# Side-chain replacements in a nanobody against a Planobispora rosea STAS domain

The target was a STAS domain-containing protein from Planobispora rosea, possibly just one domain of the full protein. Its site was a largely helical surface with adjoining loops, mixing hydrophobic and polar residues.

Target sequence: MHRRTSPVRRFAVRSDLTAVVLDAAGVPFCDSVGLSALIGVLKQSQAAHKRLALSGVHGTLARLLALTGLAQAFEIHDDVQQAIQAIQAAGSGA

Starting nanobody: QVQLQESGGGLVQAGGSLRLSCAASGSSISNKLMGWYRQAPGKQREFVAISADDLTLYAGSVKGRFTISRDNAKNTVYLQMNSLEPEDTAVYYCNVLISDQLYWGQGTQVTVSA

A model of the two together, with the target as the first chain:
């Protein structure tokens, strides 16, 4: 997976042809603009038939995902390595 | 301070339709994340639909039956509810996220009879 800065400007991004991992470990604050951008990435990944995973969700983002119920819409892992392992396990078992 | 007022609830037979409205005052809803939630008696409040500008998300239980929309000129968000079932019976709330704060309306009752 390649790491780059994405339109969700505070997330570290890893992606390949089948999946995107958004790492939120360095995201200390999130608001309606940030959450709307996250929804945009979700819709874009669905349109591209890519799996989307979040990792390192904490602080304000974690609270907003819980309050809005959007936590259920996302695949969430504790850290980037667990997210990558989950994605690689699925590709390996196919 | 933003205030939200839901309306359009009521009693409807299964298979029927209702349109809920949520009028906002004190802030523009343009570019704001807005949503509809519901709470049935004795249950936790649950996500129904969310609108972020031209993006929408729905809970699986309502997808294909409910449609969220907005009219920025009227500062209002809507929930069109079709093919209603008794399990849709709940108090429906709208909300808006401004910065990192959620603001809620007082709710409107929807009752779907068999």
């Amino acid at each position: 997976m390649h790491r780059r800065t994405s339109p969700v400007r505070r997330f570290a991004v890893r992606s390949d042809l089948t999946a995107v991992v958004l790492d939120a470990a360095g995201v200390p604050f999130c608001d309606s603009v940030g959450l709307s951008a996250l929804i945009g990435v979700l819709k874009q990944s669905q349109a591209a038939h890519k799996r989307l995973a979040l990792s390192g969700v904490h602080g304000t983002l974690a609270r907003l995902l819980a309050l809005t119920g959007l936590a259920q819409a996302f695949e969430i892992h504790d850290d980037v390595q667990q997210a990558i392992q989950a994605i690689q396990a699925a590709g390996s078992g196919a | 301070q933003v205030q939200l007022q839901e309306s359009g609830g009521g009693l409807v037979q299964a298979g029927g339709s209702l349109r809920l409205s949520c009028a906002a005052s004190g802030s523009s809803i343009s570019n704001k994340l807005m949503g509809w939630y519901r709470q049935a008696p004795g249950k936790q409040r649950e996500f129904v639909a969310i609108s972020a500008d031209d993006l929408t998300l729905y809970a699986g239980s309502v997808k294909g039956r409910f449609t969220i929309s907005r009219d920025n000129a009227k500062n209002t968000v809507y929930l069109q509810m079709n093919s209603l079932e008794p399990e849709d019976t709940a108090v429906y709330y709208c909300n808006v996220l401004i910065s990192d704060q959620l603001y809620w309306g007082q709710g409107t009752q929807v009752t779907v009879s068999a």

All structures and binding effects here were computed, not measured, and may be mistaken. Numbering runs sequentially along each chain, without an antibody scheme. Replacements were always in the nanobody, and each candidate was built on and compared with the reference, the best design up to then.

## Met50 and Asp99

With methionine in place of Ile50 in CDR2 and aspartate in place of Ser99 in CDR3, predicted affinity fell. Ile50 had rested against target Leu70, and Ser99 had shared a backbone hydrogen bond with target Ser32. The candidate could not be placed reliably, leaving the cause unclear.

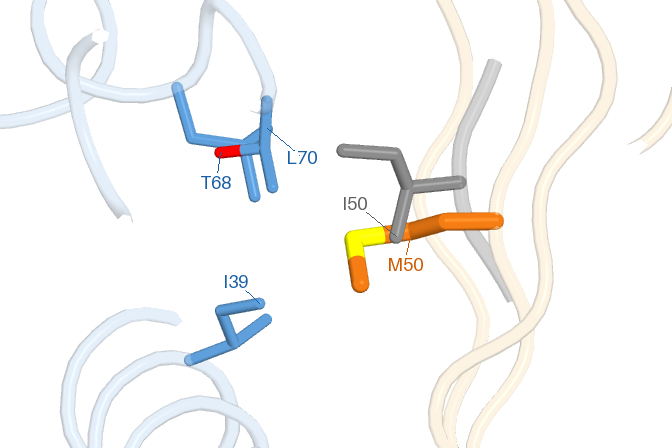
Methionine in place of Ile50 near target Ile39, Thr68 and Leu70, with the old side chain gray, the new one orange and target residues blue. Dashes in these pictures mark polar contacts in a single prediction; the discussion ignores those that don't recur across predictions.

## Val50 and Ile100

Valine in place of Ile50 and isoleucine in place of CDR3's Asp100 raised predicted affinity. The smaller valine still reached target Leu70. Asp100 had only grazed the target, whereas Ile100 packed against its loop residues Phe29 and Asp31. Trading a negative charge for a hydrocarbon plausibly suited these aromatic and acidic neighbours, though neither replacement was tested alone. This became the reference.

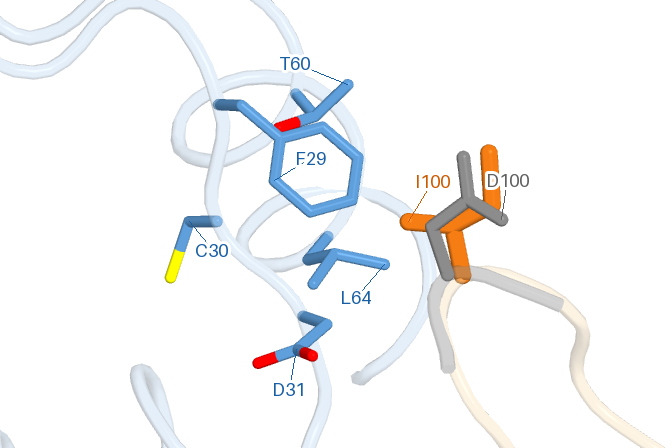
Isoleucine in place of Asp100, with target Phe29, Cys30, Asp31, Thr60 and Leu64.

## Leu98 and Gly99

Leucine in place of Ile98 and glycine in place of Ser99, both in CDR3, left predicted affinity about level. Position 98 lost its faint touch on target Ser32, and the nanobody's Ala52 slipped off target Ser36. Gly99 kept the backbone hydrogen bond to target Ser32, which needed no side chain. The reference stayed.

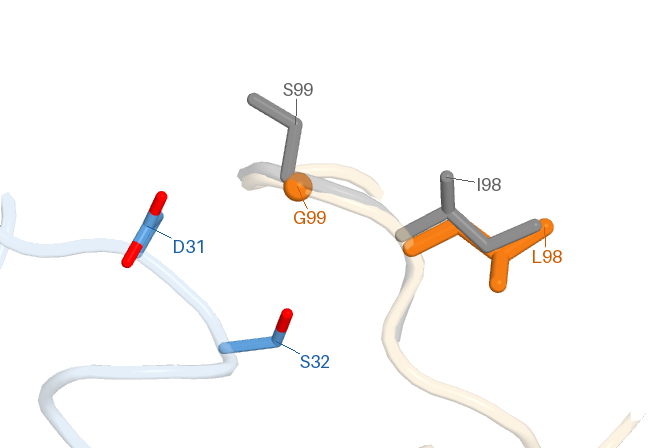
Glycine in place of Ser99 and leucine in place of Ile98, beside target Asp31 and Ser32.

## Val57 and Tyr97

Predicted affinity dropped sharply with valine in place of Leu57 in CDR2 and tyrosine in place of Leu97 in CDR3. Leu57 had merely brushed target Leu70 and Ala73, while Leu97 had sat against target Ser32 and Leu64. No dependable complex emerged. Crowding by the tyrosine ring was one possible explanation.

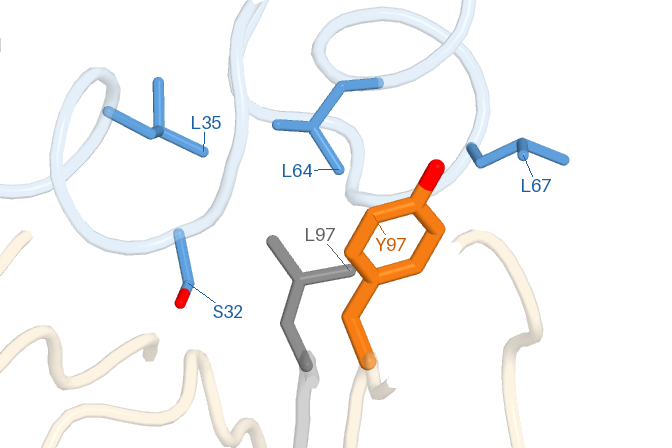
Tyrosine in place of Leu97, with target Ser32, Leu35, Leu64 and Leu67.

## Lys99 and Asn102

Lysine in place of Ser99 and asparagine in place of CDR3's Leu102 brought a large fall in predicted affinity. Lys99 retained backbone hydrogen bonding with target Ser32. Leu102 had packed against target Leu67, but Asn102 hardly reached that residue or Thr68. Losing hydrophobic cover there seemed the likelier cost, although the lysine could have contributed.

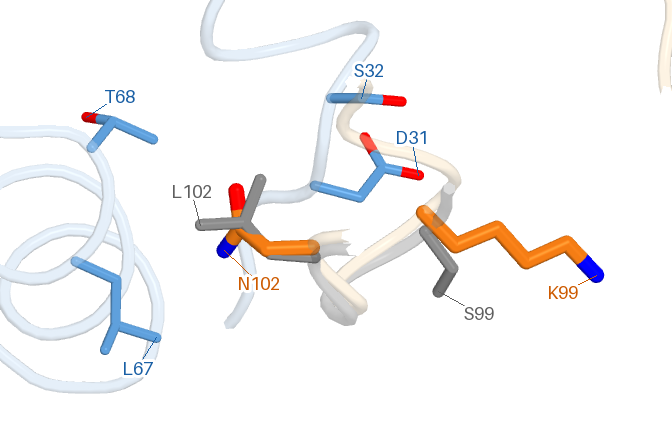
Lysine in place of Ser99 and asparagine in place of Leu102, with target Asp31, Ser32, Leu67 and Thr68.

## Leu52 and Ile55

In CDR2, leucine in place of Ala52 and isoleucine in place of Leu55 made little difference to predicted affinity. Position 52 still met target Ser36, while position 55 kept target Lys43 but let go of Ile39 and Gly40. The nanobody's Phe47 gained target Gly69 and its Leu97 lost target Leu64, so the shifts may have cancelled. Neither replacement was kept.

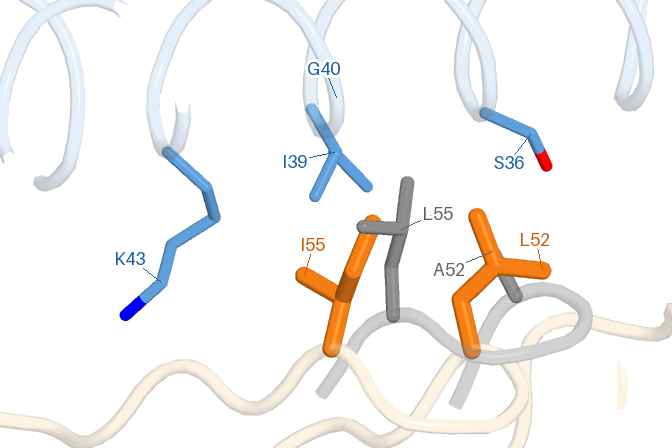
Isoleucine in place of Leu55 and leucine in place of Ala52, with target Ser36, Ile39, Gly40 and Lys43.

## Tyr50 and Phe97

This candidate carried tyrosine in place of Val50 and phenylalanine in place of Leu97, and its predicted affinity fell steeply. The old side chains had fitted against target Leu70 and against target Ser32 and Leu64, respectively. With both rings present, no convincing arrangement was found, perhaps because one or both were too bulky.

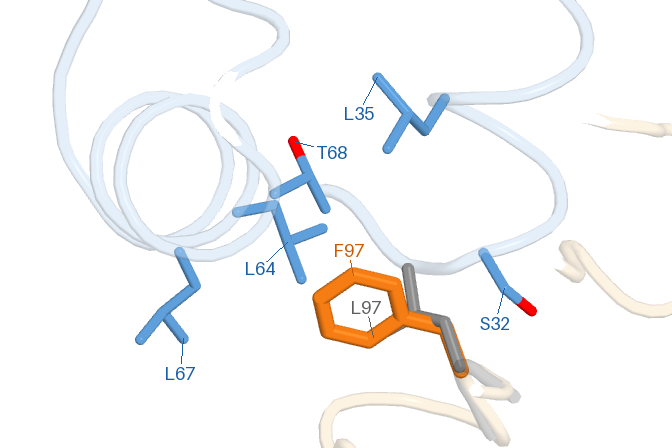
Phenylalanine in place of Leu97, with target Ser32, Leu35, Leu64, Leu67 and Thr68.

## Asn33 and Leu100

Asparagine in place of Leu33 in CDR1 and leucine in place of Ile100 sent predicted affinity far down. Leu33 had lain against target Leu35 and Ile39, and Ile100 against target Phe29 and Asp31. The candidate's position on the target was uncertain. An amide may have suited Leu33's greasy neighbours poorly, but the altered branching at 100 could also have mattered.

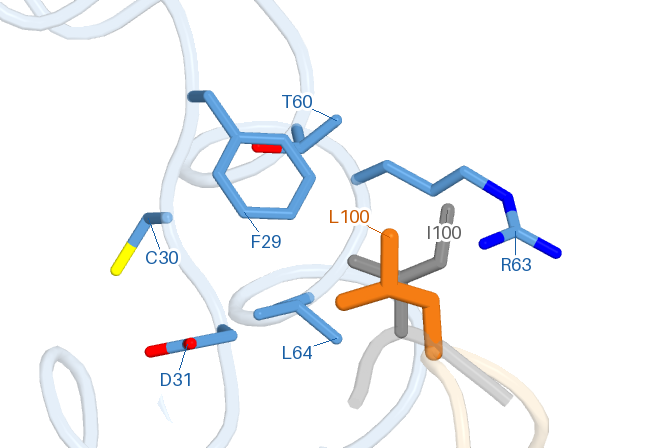
Leucine in place of Ile100, with target Phe29, Cys30, Asp31, Thr60, Arg63 and Leu64.

## Ser31 and Ile57

Predicted affinity held roughly steady with serine in place of CDR1's Asn31 and isoleucine in place of Leu57. Position 31 had no lasting contact either way. Ile57 settled against target Ile39, Leu42 and Leu70, where leucine had been marginal, and the nanobody's Phe47 picked up target Gln72. The contacts did not explain why this brought no gain, and the reference stood.

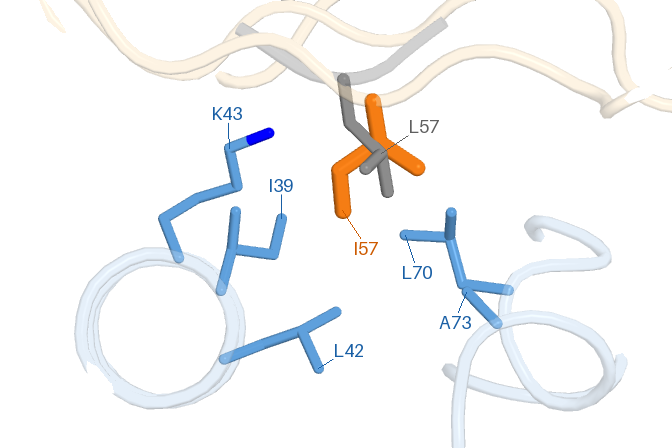
Isoleucine in place of Leu57, with target Ile39, Leu42, Lys43, Leu70 and Ala73.

## Ser32 and Met100

Serine in place of CDR1's Lys32, together with methionine in place of Ile100, lowered predicted affinity. Neither residue at nanobody position 32 engaged the target steadily. Met100 kept target Phe29 and Asp31 and also reached Thr60, so lost contacts were not the explanation. Its flexible chain may have cost more to hold still than isoleucine's.

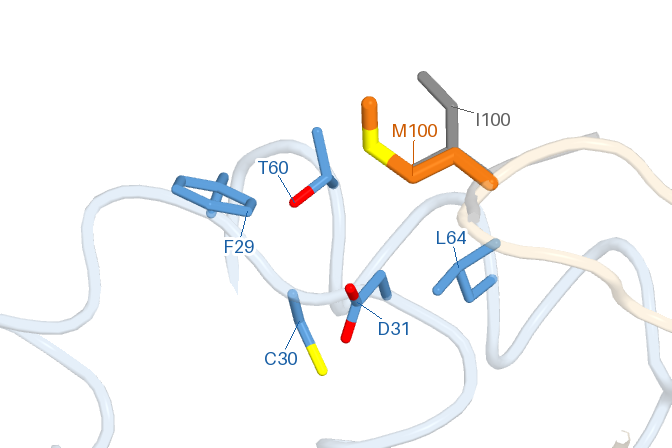
Methionine in place of Ile100, with target Phe29, Cys30, Asp31, Thr60 and Leu64.

## Tyr56 and Trp57

With tyrosine in place of Thr56 and tryptophan in place of Leu57, both in CDR2, predicted affinity declined. Trp57 spread over target Ile39, Leu42, Lys43 and Gln46, much more than leucine had covered. However, position 56 lost its backbone hydrogen bond to target Lys43, and the nanobody's Ala52 left target Ser36. The rings may have pushed the loop out of position.

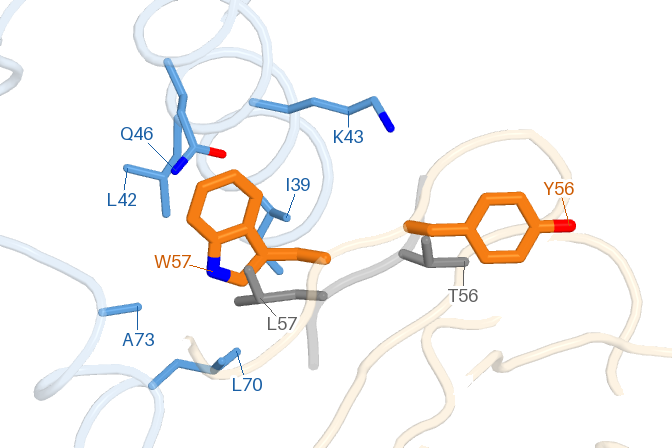
Tryptophan in place of Leu57 and tyrosine in place of Thr56, with target Ile39, Leu42, Lys43 and Gln46.

## Gln97 and Tyr100

A large drop in predicted affinity followed glutamine in place of Leu97 and tyrosine in place of Ile100. No trustworthy complex remained to compare with their former packing on target Ser32 and Leu64, and on target Phe29 and Asp31. Polarity at 97 or bulk at 100 could each have been responsible.

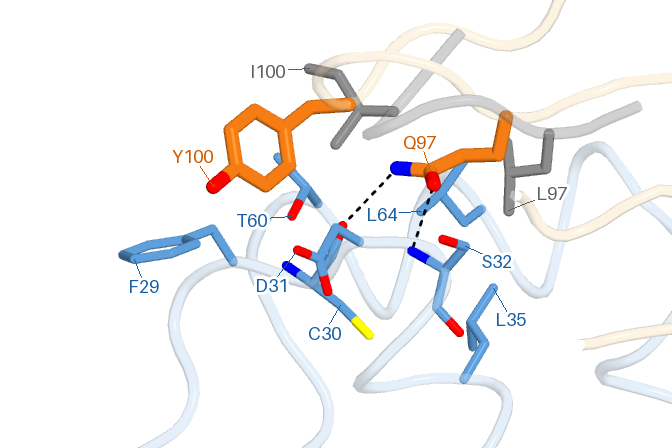
Tyrosine in place of Ile100 and glutamine in place of Leu97, with target Phe29, Asp31, Ser32, Leu35 and Leu64.

## Asn55 and Val102

Predicted affinity rose with asparagine in place of Leu55 and valine in place of Leu102. Asn55 gave up target Ile39 and Gly40 but stayed against Lys43, a reasonable neighbour for a polar group. Val102 kept target Leu67 and added Thr68.

Elsewhere, the nanobody's Leu33 gained target Ser36, its Ala52 gained target Ile39, and its Leu97 traded target Leu64 for Thr68. Framework Tyr37 lost its hydrogen bond to the target's Thr68 backbone. The paired replacements apparently reseated the interface, and both entered the reference.

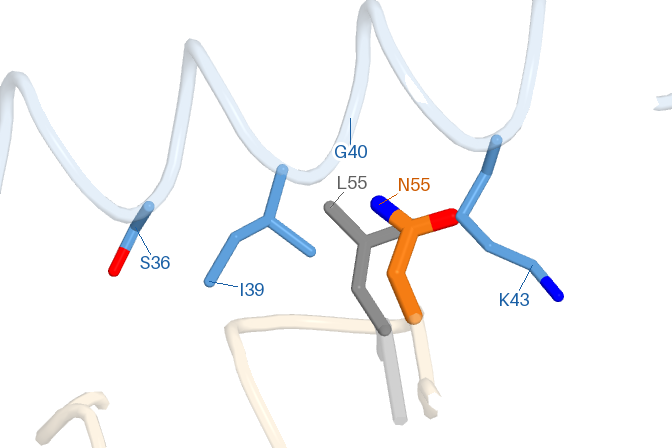
Asparagine in place of Leu55, with target Ser36, Ile39, Gly40 and Lys43.

## Asp32 and Pro33

Aspartate in place of Lys32 and proline in place of Leu33, both in CDR1, increased predicted affinity. Unlike the lysine, Asp32 lightly touched target Ser32. Pro33 lay against target Ser32 and Ser36, whereas leucine had met Leu35, Ser36 and Ile39.

Framework Tyr37 regained its hydrogen bond and packed against target Gly69, and Phe47 met target Gln72, although Leu97 lost target Thr68 and Ile100 lost target Thr60. Proline may have stiffened the loop usefully, but its effect could not be separated from the charge reversal. This became the reference.

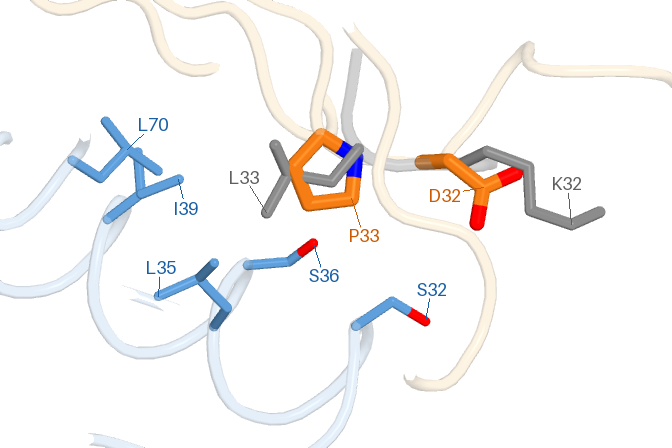
Proline in place of Leu33 and aspartate in place of Lys32, with target Ser32, Leu35, Ser36 and Ile39.

## Arg30 and Arg101

Arginine in place of both Ser30 in CDR1 and Gln101 in CDR3 left predicted affinity essentially unchanged. Neither position made sustained target contact before or after, so the new charges probably faced solvent. They were not carried forward.

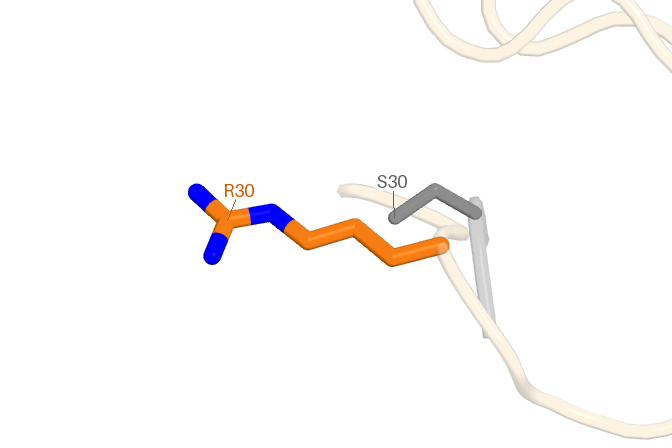
Arginine in place of Ser30, with no target residue close enough to draw.

## Leu50 and Val98

Leucine in place of Val50 and valine in place of Ile98 reduced predicted affinity. Position 50 still met target Ile39 and Leu70, and position 98 still skimmed target Ser32. Yet the nanobody's Pro33 lost target Ser36, and the backbones of framework Arg45 and Phe47 lost hydrogen bonds to target Gln72. The larger leucine may have wedged the surfaces apart.

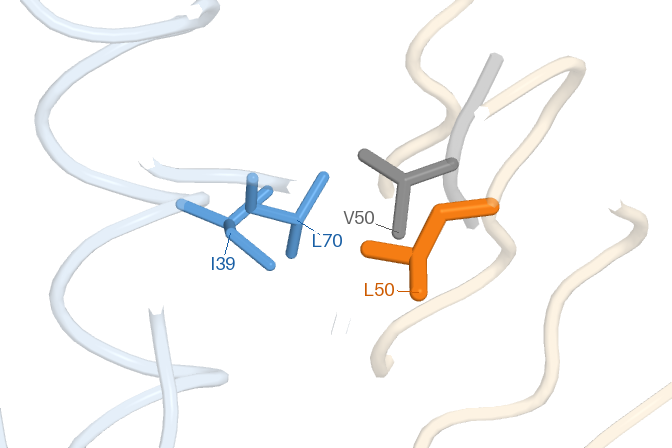
Leucine in place of Val50, with target Ile39 and Leu70.

## The final design and what this target wants

The best design carried Asp32, Pro33, Val50, Asn55, Ile100 and Val102. Its complex was confidently modelled, with predicted affinity far above the starting nanobody's.

Final nanobody: QVQLQESGGGLVQAGGSLRLSCAASGSSISNDPMGWYRQAPGKQREFVAVSADDNTLYAGSVKGRFTISRDNAKNTVYLQMNSLEPEDTAVYYCNVLISIQVYWGQGTQVTVSA

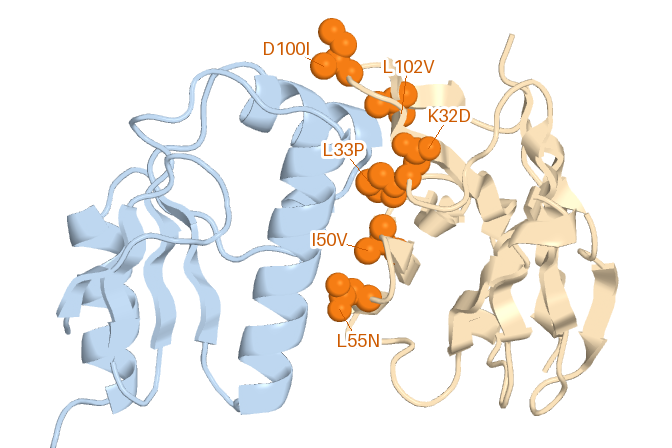
The final complex, with the target pale blue, the nanobody pale orange and side chains differing from the start as orange spheres.

The predictions favored compact hydrophobic side chains on the nanobody: Val50 against target Ile39 and Leu70, Leu97 against target Ser32, Leu35 and Leu64, Ile100 against target Phe29 and Asp31, and Val102 against target Leu67 and Thr68. Pro33 and Ala52 fitted around target Ser36, leucine or isoleucine served at 57, and polar Asn55 was accommodated beside target Lys43.

They also favored retaining the backbone hydrogen bonds from Thr56, Ser99 and Ile100 to target Lys43, Ser32 and Arg63, respectively. The framework carried part of the interface too, with Tyr37, Arg45, Phe47 and Trp104 meeting the target between Thr68 and Ala73.

Because replacements came in pairs, the cautions are inferences. The predictions argued against anything larger than valine at 50, rings or glutamine at 97, paired aromatics at 56 and 57, asparagine at 33 or 102, and charge at 99. Extra contacts alone did not reliably raise predicted affinity.